The target is an NADPH-dependent oxidoreductase from Flavobacterium.

Target sequence: MSTILAFAGSNSSTSINHQLVTYLTTQLKETSFELFKLSDMDLIVYSEDEQRDNGFPSSINQIYKHIQAAEGLVISVNEHNSNPSAFFKNVLDWLSRLDRKFLDGKKVFLLSASTGARGGMSALEVVEKLIPRFGGEVVSTYSFPSFKENFSVEETKISNEDIKNEIVAKLHQFEAVLK

Starting minibinder sequence: MSPRERMYLADLEVVDAAIARPQRYLKEAEENGSQSEEERADDLDRLAGLKRARAILRRKLQAHRDAGGIDDQ

Predicted complex (target, then binder):
């Protein structure tokens, strides 16, 4: 049975990217999944001194174990200053010190959501280039624009029918690739 | 088993599994020369860091057991 690990690349408790990923997990047809909420991580900024003195944070070990067990990942990243958040970059930095190819053999559906019209496209492009360096394969991407207008927070679902149809089709195609 | 001991054991399992990868690459390179000098240096550095992390976890686990398995937080 295929297993998807899903999470947002944000440490905000009210992450719009986490809300999007949560909705997407409800649209999976025949694939098991685990949904992580990274906002619970209190992750110290990576440094060689911290690794030397204290090893790896338990939260990093936990995520690594789940990544290794999964066949595919659904990741939605937020955008800060045209890049993924400092938090998400820090997660990648720690993981790469544990295993430089921590995504080896993994397929990724990569998304970004923002309240702006560009839907986090710059951060999406940065992370898309990084995934192969860690051994992963980005199968498809989606830039989700204007979150407040296109997503109902109250109902935790996509409110724009055209966007819903596009993303869900890509999600189902992603599921098919994992089989 | 206390929650902290369970955490240390789970962490050790992960670090041990991560150690196996650079060990395998280094052993294969010794047998067939398949590794650049830069790749070898990187694998050696990662392996040393992982072994150090394992030693830290082993010491924390032993200290926790020596204290009777009682969390100090």

Nothing here is measured; every structure and outcome is a computed prediction.

## Design 1: D16E and R21H

What happens when D16E lengthens a binder residue with no steady target contact, and R21H replaces an arginine that lies against the target's Asp99 in a salt bridge?

Predicted binding is essentially unchanged, so the starting design remains the incumbent, the best so far. His21 still rests on Asp99 and hydrogen-bonds to both it and the target's Tyr64, which may offset the lost salt bridge.

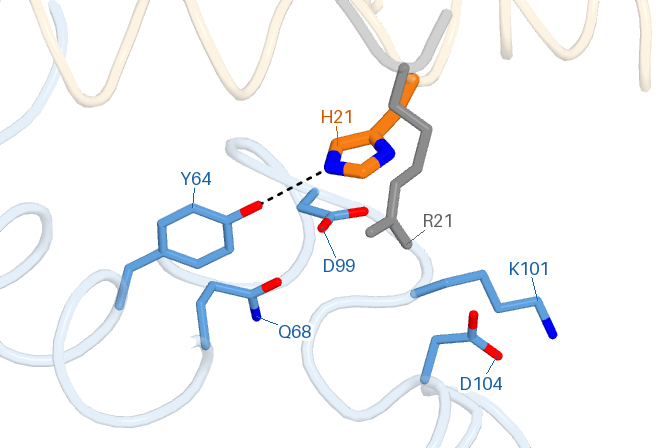
R21H is shown with the old side chain in gray, the new one in orange and target residues, including Tyr64 and Asp99, in blue. Dashes in these pictures mark polar contacts in a single prediction; the description keeps to bonds found in a majority of the models.

## Design 2: P22T, K27R and E31Q

What comes of P22T, K27R and E31Q, at positions in the binder's first helix that make no lasting contact with the target?

The design ranks better and becomes the incumbent, carrying all three mutations forward. The new residues make no steady contact either, and the binder's Arg21 loses its packing against the target's Asp99, so contacts do not explain the gain. Removing a proline may steady the helix, but no mutation is isolated.

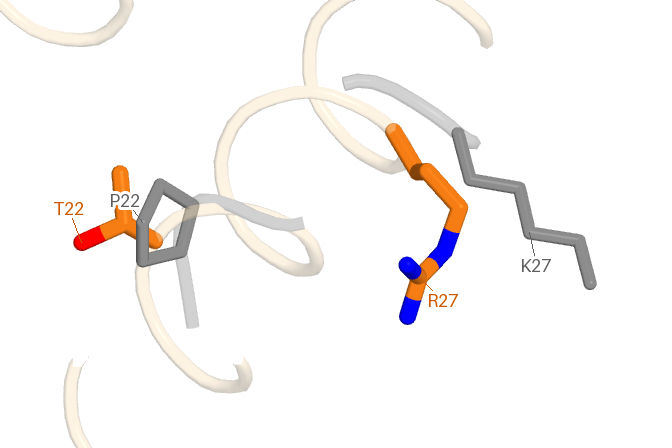
P22T and K27R are shown, with no target residue near enough to draw.

## Design 3: V14L, A18I and R46M

The binder's Val14 sits against the target's Asn61, Tyr64 and Lys65, and its Ala18 against Leu98. Its Arg46, in the second helix, hydrogen-bonds to the target's Ser96 backbone and lies along Arg97, Asp99 and Arg100. How do V14L, A18I and R46M fare?

Predicted binding is greatly reduced. Leu14 and Met46 keep the old packing and Ile18 adds Tyr64, but the Ser96 bond disappears, as do polar links from the binder's Glu13 and Tyr25 to the target's Lys65 and Asp99. Hydrophobic bulk seems a poor substitute for these interactions.

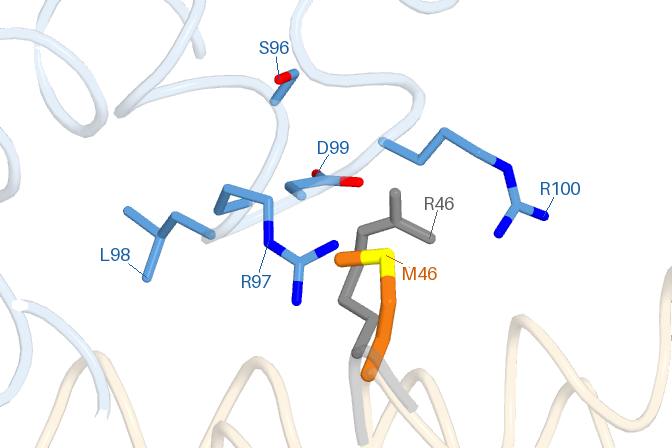
R46M is shown beside target residues Ser96 to Arg100.

## Design 4: V14N, Q35H and R46Q

What if V14N and R46Q put amides at two of those contact sites, while Q35H changes a binder loop residue that grazes the target's Arg100?

This design ranks far worse. Asn14 bonds to the target's Asn61 backbone and still meets Tyr64, while His35 stays peripheral. Gln46 bonds to the target backbone at Ser96 and Arg97 but no longer covers Asp99 or Arg100. Thinner packing, along with salt bridges lost by the binder's Glu13 and Asp42, may outweigh the new bonds.

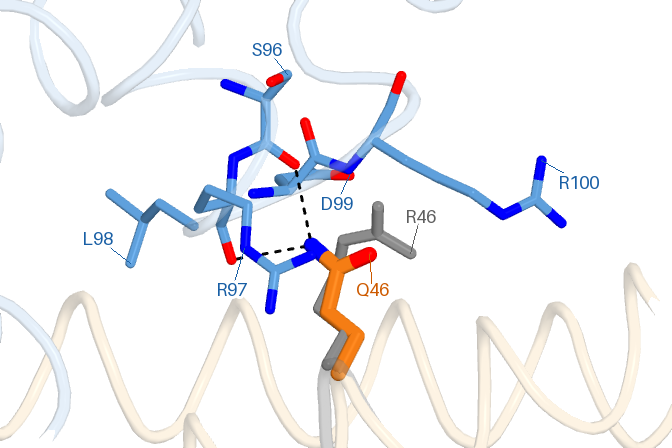
R46Q appears with the target's Ser96 to Arg100.

## Design 5: V14K and R46F

V14K puts a charge where the binder meets the target's Asn61, Tyr64 and Lys65, and R46F swaps the arginine bonded to the target's Ser96 for an aromatic ring. What follows?

The pair is expected to hurt binding severely. No reliable bound arrangement emerges, so new contacts cannot be assigned. Lys14 might repel Lys65, and a phenylalanine side chain cannot replace arginine's hydrogen bond.

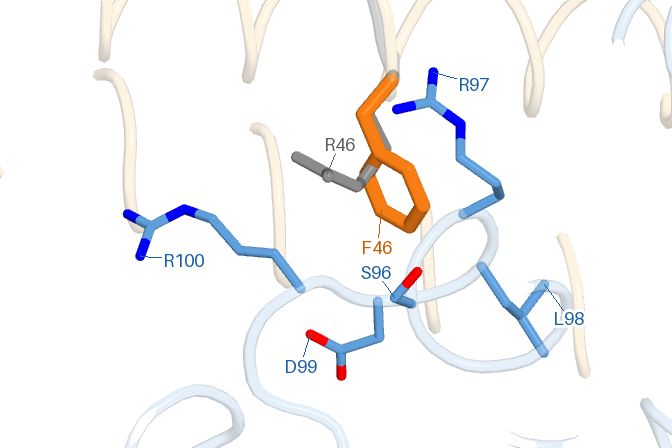
R46F is overlaid on the earlier design's pose, next to the target's Ser96 to Arg100.

## Design 6: D42P and R46K

In the incumbent, Asp42 forms a salt bridge with the target's Arg97, which the binder's Arg46 also touches. What is the effect of D42P with the charge-preserving R46K?

Predicted binding falls sharply. Pro42 has no steady contact and may distort the second helix. Lys46 keeps the bond to the target's Ser96 but lies only against Arg97. Positive charge alone may be insufficient here, although the proline could also account for the drop.

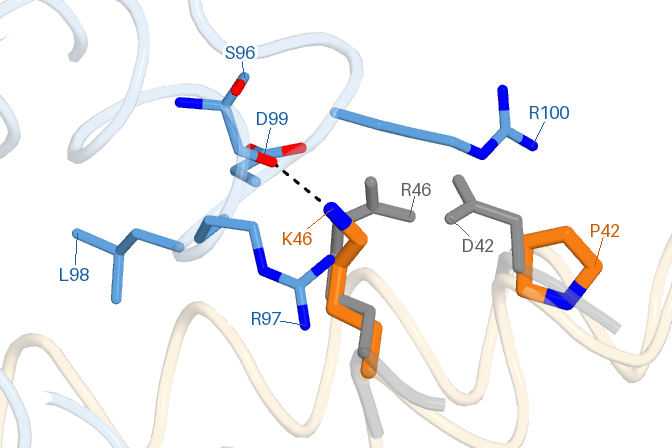
R46K and D42P are drawn with target residues Ser96 to Arg100.

## Design 7: D11Q, V15Y and R46W

The binder's Asp11 hydrogen-bonds to the target's Ser58 and Asn61, its Val15 brushes Asn61, and its Arg46 holds the Ser96 backbone. How does the design respond to D11Q, V15Y and R46W?

It ranks far below the incumbent and cannot be placed on the target with confidence. Two bulky rings may crowd the interface as hydrogen bonds are disturbed, but the blame cannot be apportioned.

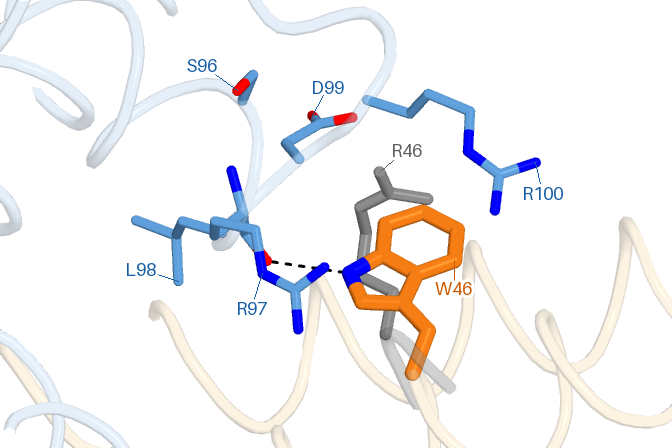
R46W is shown with the target's Ser96 to Arg100.

## Design 8: M7Q, R52I and A67G

The binder's Met7 rests on the target's Ser58, its Arg52 meets the target's own Arg52, and its Ala67 has no steady partner. What do M7Q, R52I and A67G do?

They leave predicted binding about the same and are not kept. Gln7 still reaches Ser58, Ile52 only skims the target's arginine, and Gly67 remains without a partner. None of the original side chains appears essential.

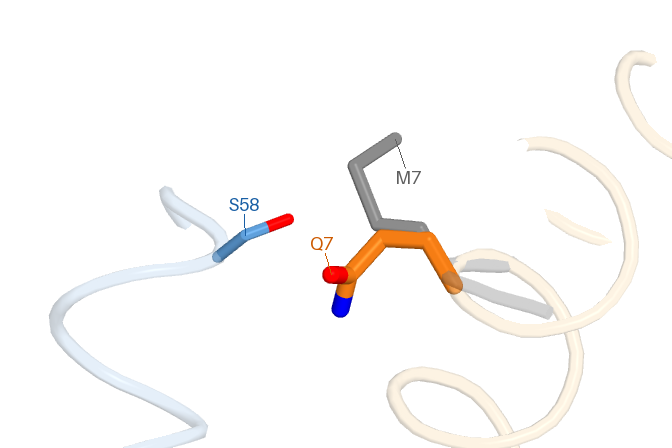
M7Q is shown beside the target's Ser58.

## Design 9: A17V and R21H

The binder's Ala17 has no lasting contact, while its Arg21 now hydrogen-bonds to the target's Tyr64 and pairs with Asp99. Where do A17V and R21H leave the design?

Predicted binding is improved, and both mutations join the incumbent. Val17 lightly touches Tyr64, and His21 hydrogen-bonds to Tyr64 and Asp99, perhaps giving a closer fit around the tyrosine. The tie in design 1 hints that Val17 matters, but R21H has a different companion and background there, so neither mutation earns sole credit.

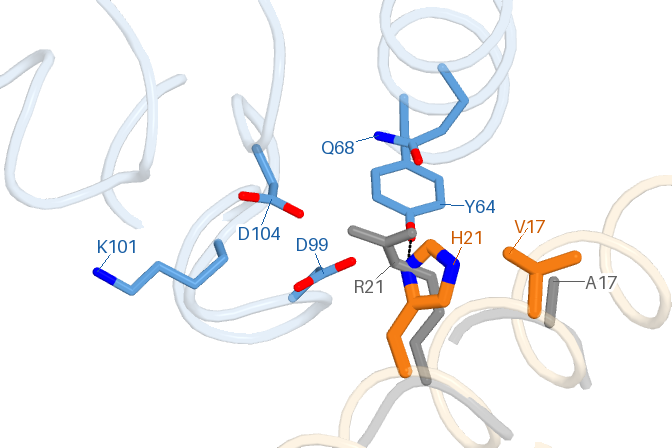
R21H and A17V appear with target residues including Tyr64, Gln68 and Asp99.

## Design 10: T22V, Y25E and R46T

The binder's Thr22 grazes the target's Leu98, and its Tyr25 bonds to Asp99 while lying along the target loop from Asp99 to Lys101. What results from T22V and Y25E, together with R46T at the contact with the target's Ser96?

The combination is predicted to diminish binding greatly. Val22 has no steady contact, and Glu25 touches Lys101 but brings negative charge near Asp99. Thr46 scarcely reaches the target's Arg97 and Leu98. Repulsion and lost reach probably both contribute.

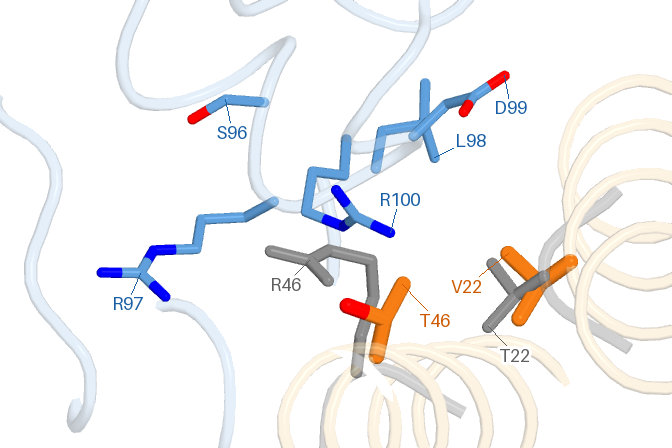
R46T and T22V are shown near the target's Ser96 to Arg100.

## Design 11: E38A and L50T

How does the binder take E38A, at a position without steady contact, and L50T, which shrinks a leucine nestled against the target's Phe56 and Leu98?

It ranks about level, and the incumbent stays. Ala38 has no partner, while Thr50 keeps both of leucine's. The binder's Val14 and Ala18 also gain contact with the target's Lys65 and Tyr64, respectively. A smaller side chain seems adequate for this hydrophobic patch.

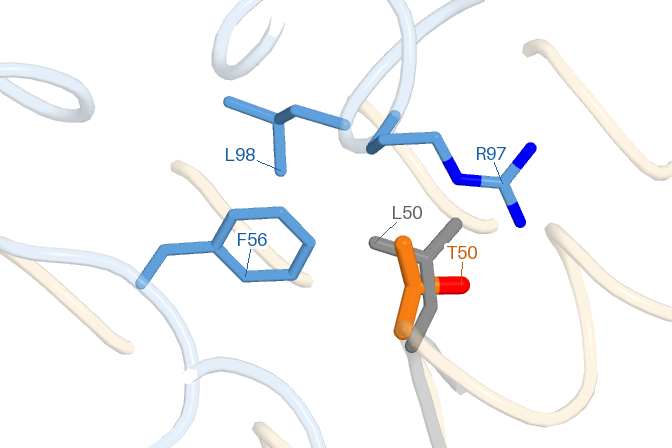
L50T is drawn with the target's Phe56, Arg97 and Leu98.

## Design 12: V17M, T22R and A53F

The binder's Val17 and Thr22 lightly touch the target's Tyr64 and Leu98, and its Ala53 sits on Phe56. What happens when V17M, T22R and A53F enlarge all three?

Predicted binding is much reduced. Met17 meets the target's Tyr64 and Gln68, and Phe53 its Gly55 and Phe56. Arg22 pairs with the target's Asp99 but approaches the like charge of Arg100. The binder's Tyr25 loses Asp99 and its His21 loses the Tyr64 bond, suggesting that the new contacts displace more useful ones.

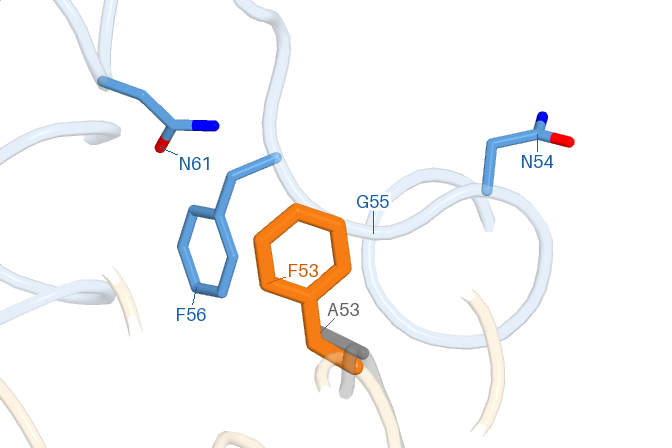
A53F appears among the target's Asn54, Gly55, Phe56 and Asn61.

## Design 13: L50Y and I56H

What about L50Y, where the binder meets the target's Phe56 and Leu98, combined with I56H, where it rests on the target's Asn54?

The result ranks far worse. Tyr50 keeps the packing and bonds to the target backbone at Arg97 and Leu98, while His56 merely brushes the target's Asp53. The binder's Asp42 and Asp45 both lose their salt bridges to Arg97. The larger ring may shift the second helix, though its effect is not separated from that of His56.

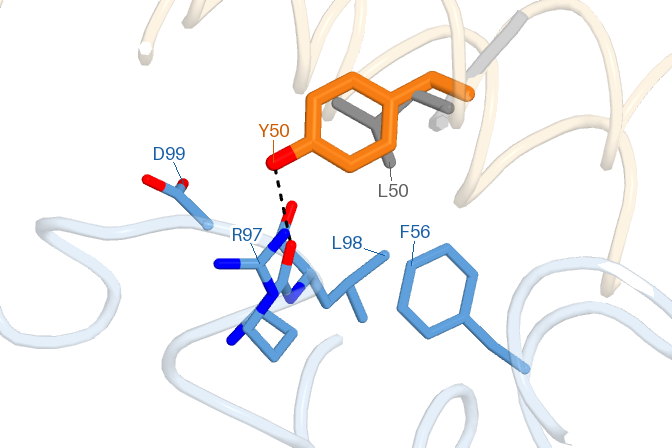
L50Y is shown with the target's Phe56, Arg97, Leu98 and Asp99.

## Design 14: D45T, R46H and I56T

The binder's Asp45 pairs with the target's Arg97, its Arg46 spans Ser96, Arg97 and Arg100, and its Ile56 touches Asn54. How do D45T, R46H and I56T compare?

They are expected to hurt binding. Neither threonine holds a contact, and His46 bonds to the target backbone at Arg97 and Leu98 instead of Ser96. The binder's Asp42 also lets go of Arg97, so lost charge pairing is a plausible contributor.

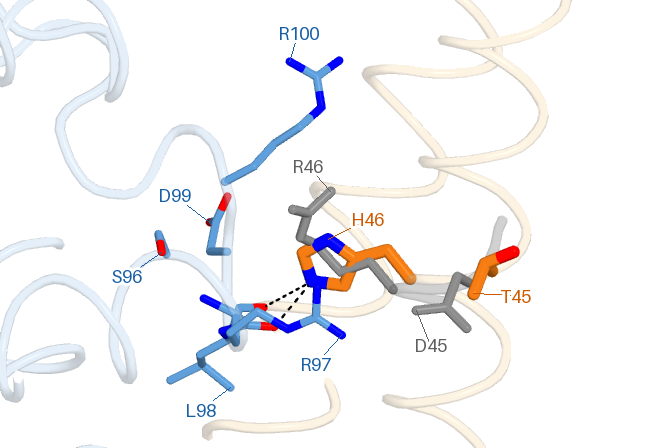
R46H and D45T are drawn beside target residues Ser96 to Arg100.

## Design 15: Q35T, R46E and I56V

R46E reverses a binder charge lying near the target's Arg97 and Arg100. What does it do alongside Q35T and I56V, which trim residues that skim Arg100 and rest on the target's Asn54, respectively?

Predicted binding is reduced. Thr35 loses contact, while Val56 keeps Asn54. Glu46 gains a salt bridge to Arg97, but the binder's Asp42 loses its own, and arginine's packing and backbone bond are gone. Complementary charge apparently does not make up for them.

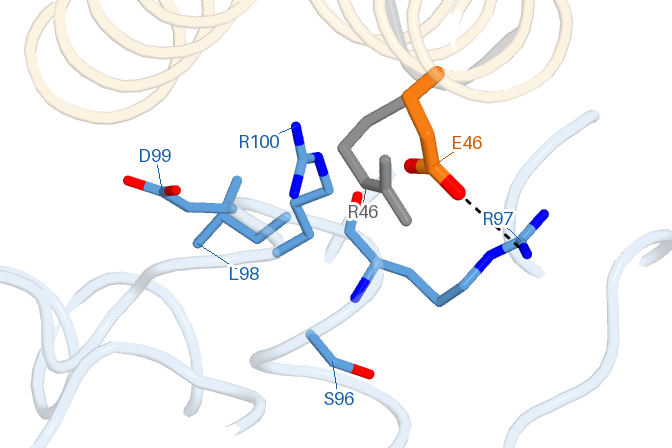
R46E is shown against the target's Ser96 to Arg100.

## Design 16: M7Q and N32Y

What is the result of M7Q, at the binder's contact with the target's Ser58, paired with N32Y at a position with no steady partner?

Predicted binding is about unchanged, and the incumbent stands. Gln7 keeps the Ser58 contact and Tyr32 finds none, again suggesting that position 7 does not require methionine.

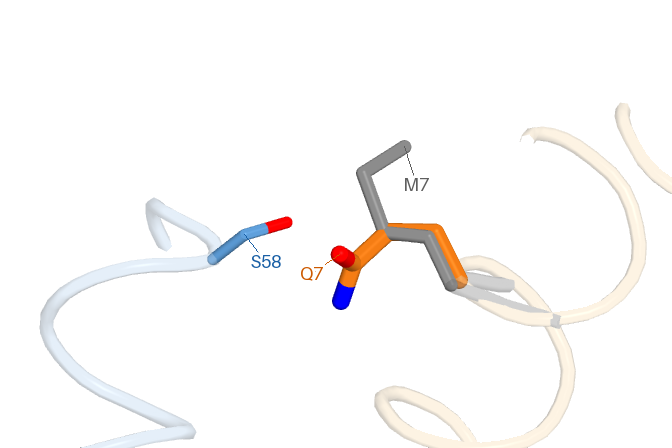
M7Q appears next to the target's Ser58.

## The overall best

Which design comes out on top?

Design 9, carrying A17V, R21H, P22T, K27R and E31Q, ranks far better than the start and has a confidently predicted interface.

Its sequence is: MSPRERMYLADLEVVDVAIAHTQRYLREAEQNGSQSEEERADDLDRLAGLKRARAILRRKLQAHRDAGGIDDQ

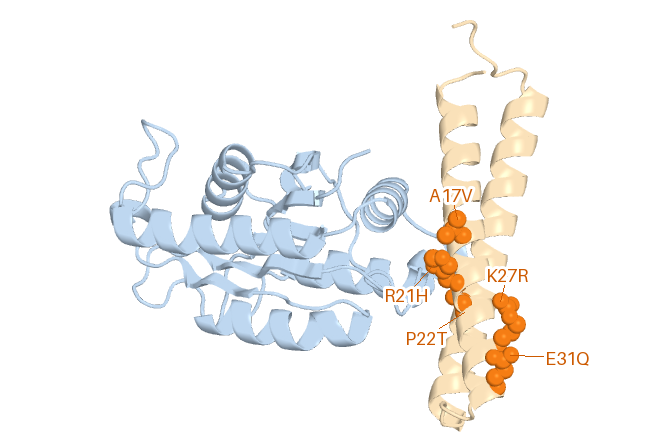
The whole final complex is shown with the target in pale blue, the binder in pale orange and side chains that differ from the start as orange spheres.

## What the target wants

What do the predictions favor in a binder?

On the second helix, they favor Arg46, with Asp42 and Asp45 pairing with the target's Arg97, and Asp43 with its Arg100. Every design replacing Arg46 ranks lower, though each carries other mutations. Of the residues tried there, only arginine is seen both to bond to the target's Ser96 backbone and to lie along Arg97 and Arg100, which may outweigh the like charges. Modest side chains suit the target's Phe56: leucine or threonine at binder position 50, and alanine at 53.

On the first helix, they favor Asp11 bonding to the target's Ser58 and Asn61, and compact hydrophobic residues at 14, 17 and 18 facing its Tyr64 and Leu98. The binder's His21 and Tyr25 supply hydrogen bonds to the target's Asp99, and Thr22, Arg27 and Gln31 are favored as a group. Binder positions 7 and 52 appear more forgiving.

The predictions argue against replacing Arg46, placing an acid beside the target's Asp99, putting proline in the second helix, and adding bulk at the expense of existing hydrogen bonds and salt bridges.